The target is a TIGR02444 family protein from Aquisalimonas.

Target sequence: MPAIVDSESAWQGMVELYALPGMTEVCLRLQDRYGVSVSTLLTLVWSARAGHGPLTVAAAAAVAPDAERLERDVLRPYRHARNGLRGLARQDEAAADLRRDLLTRELALERFVQQRVVHLLRPDDARDAPGDAGRDCRATVARYLAAIPVQDSPELRADLRQFFLALGDTAPDRAVSEVVGGESVP

Starting minibinder, the first template: MMSFEEMMDIIMDLVDEGVDPDDVVEALRKMLREARKEGNKKLEKEVMILLLMIMKLSQDRDDDDD

Here is the predicted structure of the unmutated complex.
């Protein structure tokens, strides 16, 4: 059985989740509206789907703040700087070259952040025993969302429905209720 | 045969021109399927990187004040 610490498998798995129909759009909304770290969320989803078991509540409490700090302090300012070159890049070849280089290096930063998440998942006590992969995925998402400052809302539920639909979850409405309600919501 | 940098430039131009990122992603997914069918590992890796770039370019919209 491959170790969860295999960074290449985690990276490829995350990228393939990004490539699922509808996933790009919903991940953008999750990030923009609720502050979700998309690379973190999809890495955690990949781990559960690969049969490694659901992330524990304690591990989610460690992963989520680290991911949020890196997104806030490193990734978001970096993207803002790259985006700031867009206008100049239309009329200045040096600016266009620099913007392309910045985008390429942004992927290296994404990989660095993802590797930190993989590292935090590595200890055996970061995950509960594996069960059904779909249930483990829902539990993992629930525990990650509980560790970030997101509020239940009709908008969040609609976005999460699309997220689980893109993942191929057989009962997306139930997945949403389990993830944000934990115990049922109206 | 188009180089990876040429594909990057095209993708960045399409996003800058306002092409729906979902349409670009769908085209890249078709390329990925063909690369896998043909066993073209180099193209497979390149297309996966391009998928990430589209998502990063789509994410780089600040809450624009306009």
């Amino acid at each position: 059985m491959p170790a969860i610490v295999d960074s290449e498998s985690a990276w490829q798995g995350m990228v393939e989740l990004y490539a699922l129909p509808g996933m790009t759009e919903v991940c953008l909304r999750l990030q923009d509206r609720y502050g979700v770290s998309v690379s973190t969320l999809l890495t955690l989803v990949w781990s559960a789907r690969a049969g490694h078991g659901p992330l524990t509540v304690a591990a989610a409490a460690a992963v989520a703040p680290d991911a949020e700090r890196l997104e806030r302090d490193v990734l978001r300012p970096y993207r803002h700087a790259r985006n700031g070159l867009r206008g100049l890049a239309r009329q200045d070849e040096a600016a266009a070259d620099l913007r392309r280089d910045l985008l390429t290096r942004e992927l290296a930063l994404e990989r660095f952040v993802q590797q930190r998440v993989v590292h935090l998942l590595r200890p055996d006590d970061a995950r509960d025993a594996p069960g059904d992969a779909g249930r483990d995925c829902r539990a993992t998402v629930a525990r990650y969302l509980a560790a970030i400052p997101v509020q239940d809302s009709p908008e969040l539920r609609a976005d999460l429905r699309q997220f689980f639909l893109a993942l191929g979850d057989t009962a997306p409405d139930r997945a949403v209720s389990e993830v944000v309600g934990g115990e049922s919501v109206p | 045969m188009m180089s990876f940098e040429e594909m990057m430039d095209i993708i960045m131009d399409l996003v800058d021109e306002g092409v729906d990122p979902d349409d670009v992603v769908e085209a890249l997914r078709k390329m990925l399927r063909e690369a896998r069918k043909e066993g073209n590992k180099k193209l497979e890796k390149e297309v996966m990187i391009l998928l990430l770039m589209i998502m990063k370019l789509s994410q780089d919209r600040d809450d624009d004040d306009d």

Nothing here is measured in a lab; every structure and every effect is a computed prediction.

The first mutant is K45Q, in binder helix 3, where K45 has no steady contact with the target. Effect on affinity: none expected. Q45 gains a hydrogen bond to target Q12, perhaps offset by the loss of the salt bridge from binder R36 to target E16. The template is unchanged.

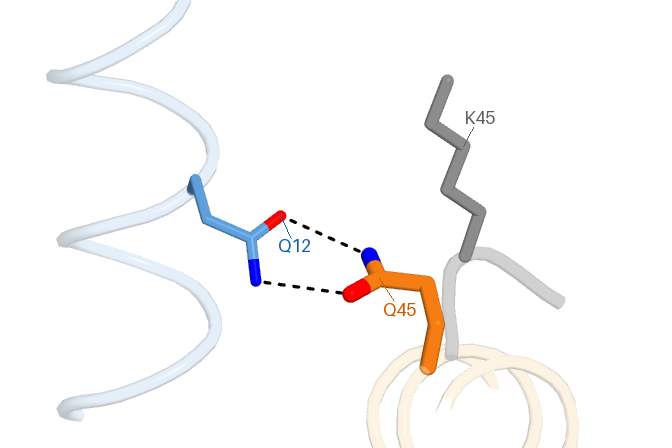
K45Q beside target Q12, with the old side chain gray, the new one orange and the target residue blue. Only one of the repeated predictions is pictured each time, with dashes for its possible hydrogen bonds; a bond that most other predictions lack is treated as absent in the text.

S58D replaces a helix 3 serine that rests against target L28. In this mutant, the predicted bond with the target is weaker than in the template. D58 only grazes L28, and a carboxylate is probably a poor neighbor for that nonpolar side chain. S58 stays.

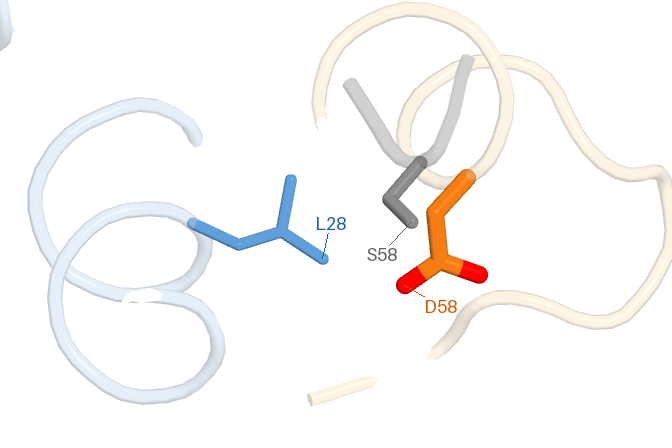
S58D with target L28.

M12Q changes a helix 1 methionine lying against target R99, R100 and L103. The binder's modelled hold on the target is much weaker. Q12 hydrogen-bonds to R99 but gives up the packing, which suggests that the leucine and the arginines' carbon chains need a nonpolar partner. M12 stays.

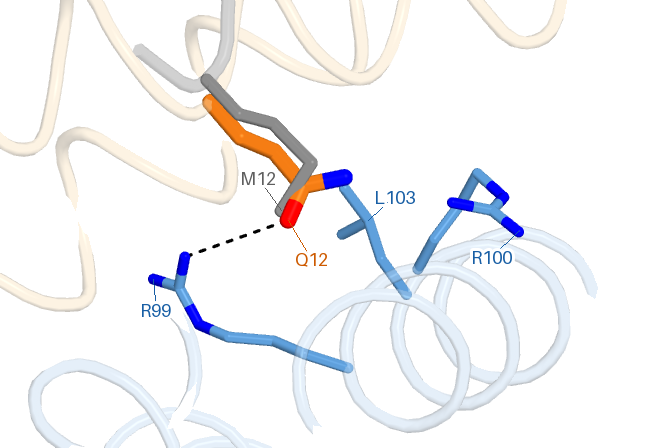
M12Q with target R99, R100 and L103.

R61E reverses a charge in the loop after helix 3, where R61 sits near the equally positive target R86. Computationally, the mutant binds comparably to the template. E61 finds no steady partner, so the repulsion it removes probably costs little. The replacement is not kept.

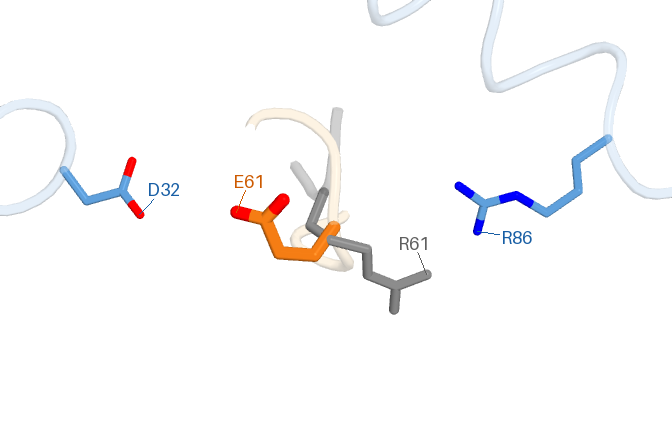
R61E with target D32 and R86.

D16E lengthens a helix 1 aspartate that leans on target R86 and forms salt bridges with R86 and R99. The binder is now predicted to bind less readily. E16 keeps both bridges and adds one to target R90, but no longer lies against R86. A close fit may matter more here than another charge pair. D16 stays.

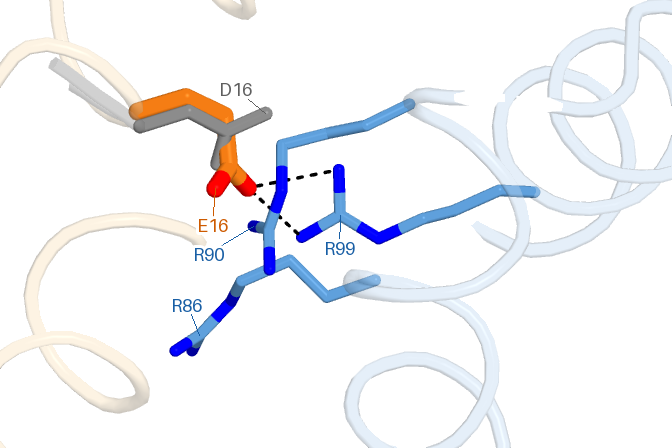
D16E with target R86, R90 and R99.

L57N replaces a helix 3 leucine in contact with target L103. Predicted effect on affinity: strongly detrimental. N57 hydrogen-bonds to target R82 and E106 but leaves L103, while binder M8 and M12 lose their packing against target R100. The leucine seems to support a nonpolar cluster shared with helix 1, and it stays.

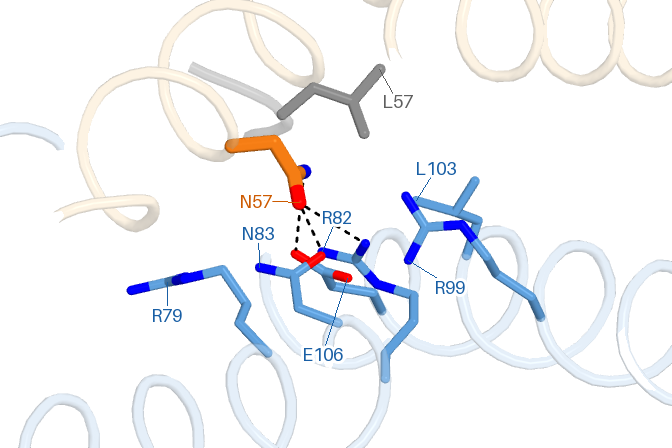
L57N with target R82, L103, E106 and nearby residues.

K56M changes a helix 3 lysine that lies along target E106, L107 and E110, forming a salt bridge with E110 but sitting near the positive R79. Its backbone hydrogen-bonds to target R82. In this mutant, the computed bond with the target is stronger than in the template. M56 keeps the backbone bond and the packing, and also reaches target L103. Wider nonpolar contact and relief from R79 likely outweigh the lost salt bridge. K56M enters the template.

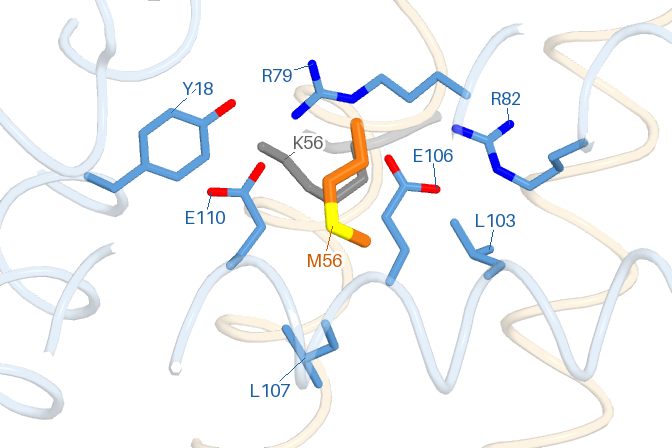
K56M with target residues including R79, L103, L107 and E110.

M53L+L57Q+Q59N alters two helix 3 residues that touch target L103, and a loop glutamine that hydrogen-bonds to target Q31 and R79. The binder's predicted hold is far weaker. L53 contacts target L103 and L107, Q57 trades L103 for a hydrogen bond to target R82, and N59 only brushes its neighbors. The resemblance to L57N makes L57Q a suspect, but the three effects cannot be separated. None is kept.

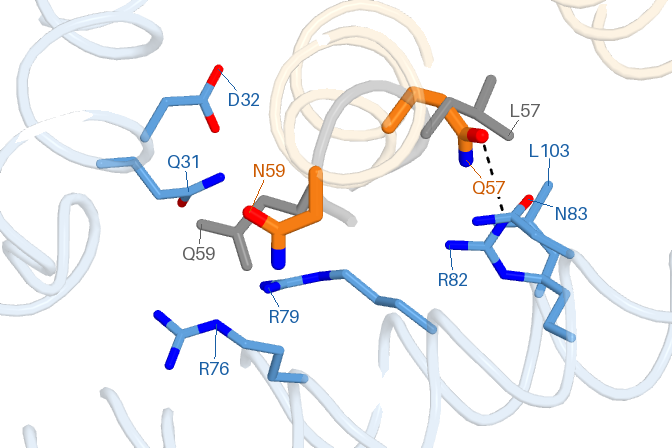
Q59N and L57Q with target residues including Q31, R79, R82 and L103.

L52I replaces a helix 3 leucine set against target W11, Y18 and L107. Computationally, the mutant binds favorably compared with the template. I52 keeps W11 and L107 and exchanges Y18 for target V15, while binder D60 gains a hydrogen bond to target Q31. Branching nearer the backbone may fit this hydrophobic patch better. L52I joins K56M in the template.

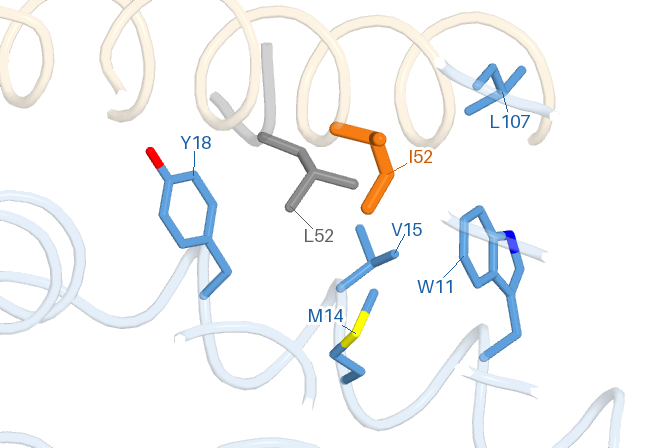
L52I with target W11, M14, V15, Y18 and L107.

M56R changes the methionine that spans target L103, E106, L107 and E110. The binder is now expected to bind far less readily. R56 forms salt bridges with E106 and E110, yet loses both leucines and brings a positive charge back beside target R79. As with lysine, charge pairing seems to be worth less here than nonpolar contact. M56 stays.

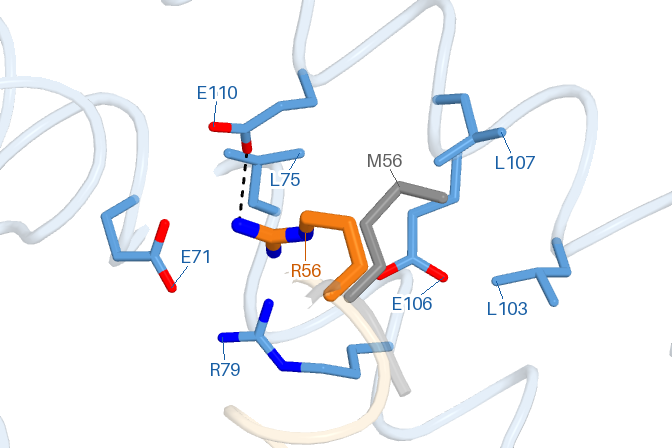
M56R with target residues including R79, L103, E106, L107 and E110.

D64E lengthens a residue of the binder's acidic tail that has no lasting target contact. Effect on affinity: none expected. E64 also lacks a partner, which probably explains the indifference. The template stands.

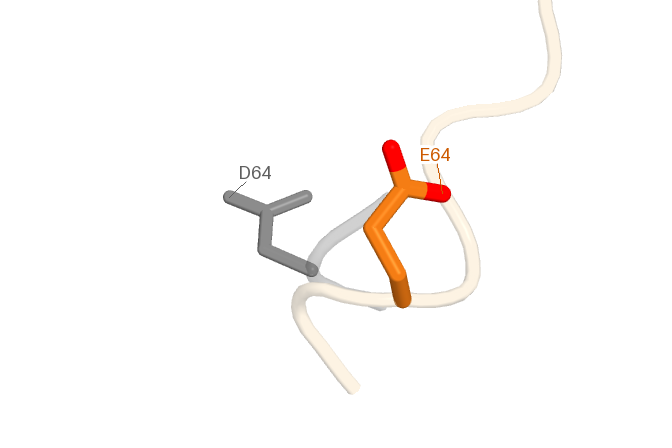
D64E, with no target residue near enough to draw.

K45Q+M55G+D64E combines two earlier replacements, at positions without steady contacts, with removal of a helix 3 side chain that touches target Y18. In this mutant, the modelled bond with the target is stronger than in the template. Q45 hydrogen-bonds to target Q12, the G55 backbone hydrogen-bonds to target Q31, and E64 remains free. In helix 2, binder R29 gains a salt bridge to target E25. Glycine may let the binder settle closer, but M55G is not tested alone, and K45Q was neutral only on an older template, so the credit belongs to the set. All three enter the template.

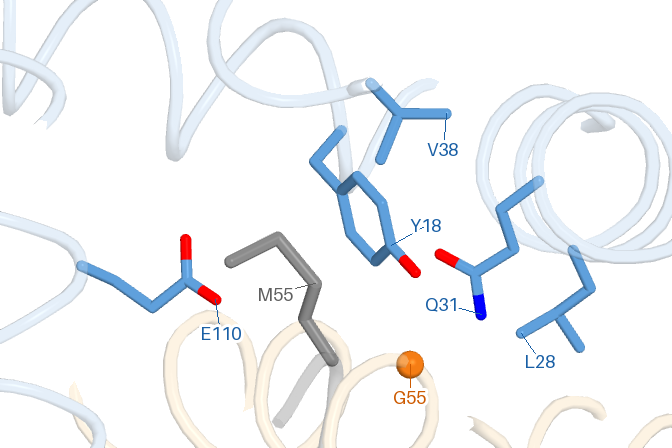
M55G with target Y18, L28, Q31, V38 and E110.

L57I moves the branch point of the leucine resting on target L103. The binder's computed hold on the target is weaker. I57 still touches L103, but binder M12 loses target R100, and binder D60 loses its backbone hydrogen bond to target N83. The position appears sensitive to shape as well as polarity. L57 stays.

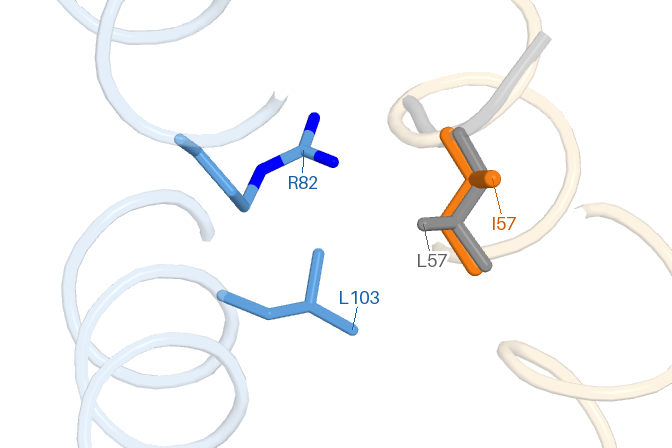
L57I with target R82 and L103.

D60A trims a loop aspartate that contacts target R76, forms a salt bridge with R79 and a backbone hydrogen bond with N83, and lies near the negative E71. Computationally, the mutant binds unfavorably compared with the template. A60 scarcely reaches target R79, R82 and N83, so the loop likely loses an anchor on this basic patch. D60 stays.

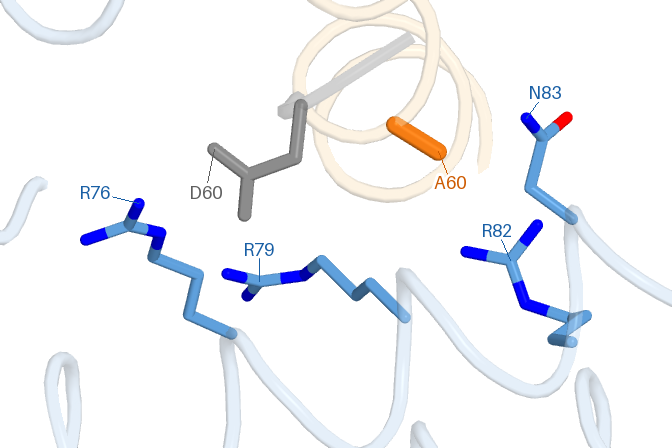
D60A with target R76, R79, R82 and N83.

M53Q puts an amide in place of the helix 3 methionine covering target L103 and L107. The binder is now predicted to bind much less readily. Q53 retains only L103; binder I49 also loses target V15, and binder D60 loses its salt bridge to target R79. A polar group probably sits poorly against the two leucines. M53 stays.

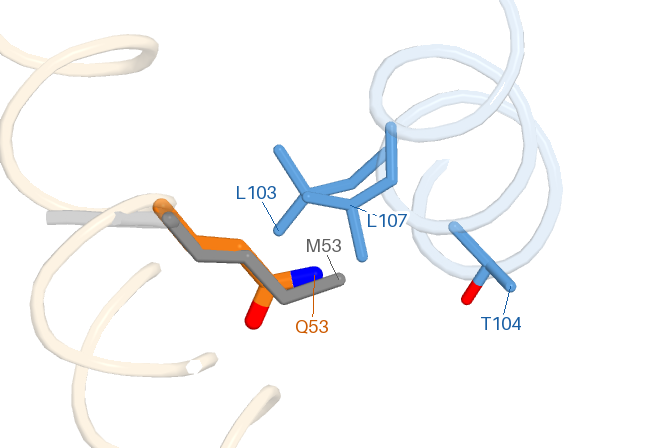
M53Q with target L103, T104 and L107.

The best design is K45Q+L52I+M55G+K56M+D64E. It is predicted to bind far better than the start, and its interface is modelled with confidence.

Final sequence: MMSFEEMMDIIMDLVDEGVDPDDVVEALRKMLREARKEGNKKLEQEVMILLIMIGMLSQDRDDEDD

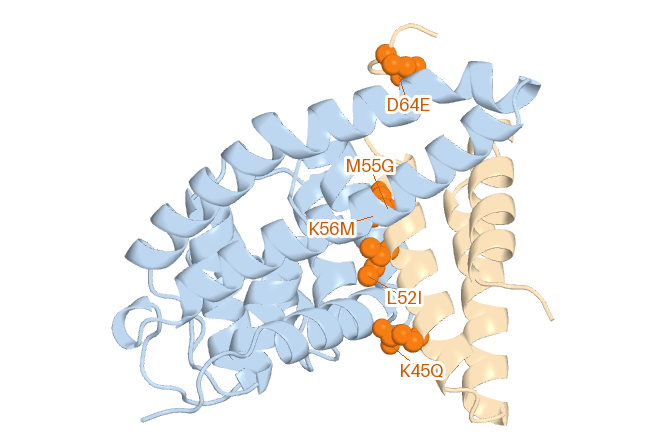
The final complex, with the target pale blue, the binder pale orange and side chains that differ from the start as orange spheres.

The predictions favor a binder that covers the patch around target L103 and L107 with nonpolar side chains: methionine at 12, 53 and 56, and leucine rather than isoleucine at 57. Isoleucine is preferred at 52, facing target V15. Around this core, they favor aspartate at 16 and 60 against the target's arginines and serine over aspartate at 58. G55 and Q45, which hydrogen-bond to target Q31 and Q12, are supported only as part of a combination with E64, while single replacements at binder 61 and 64 make little difference. The models disfavor amides at 12, 53 and 57 and a positive charge at 56: new hydrogen bonds and salt bridges do not appear to repay lost packing in the core.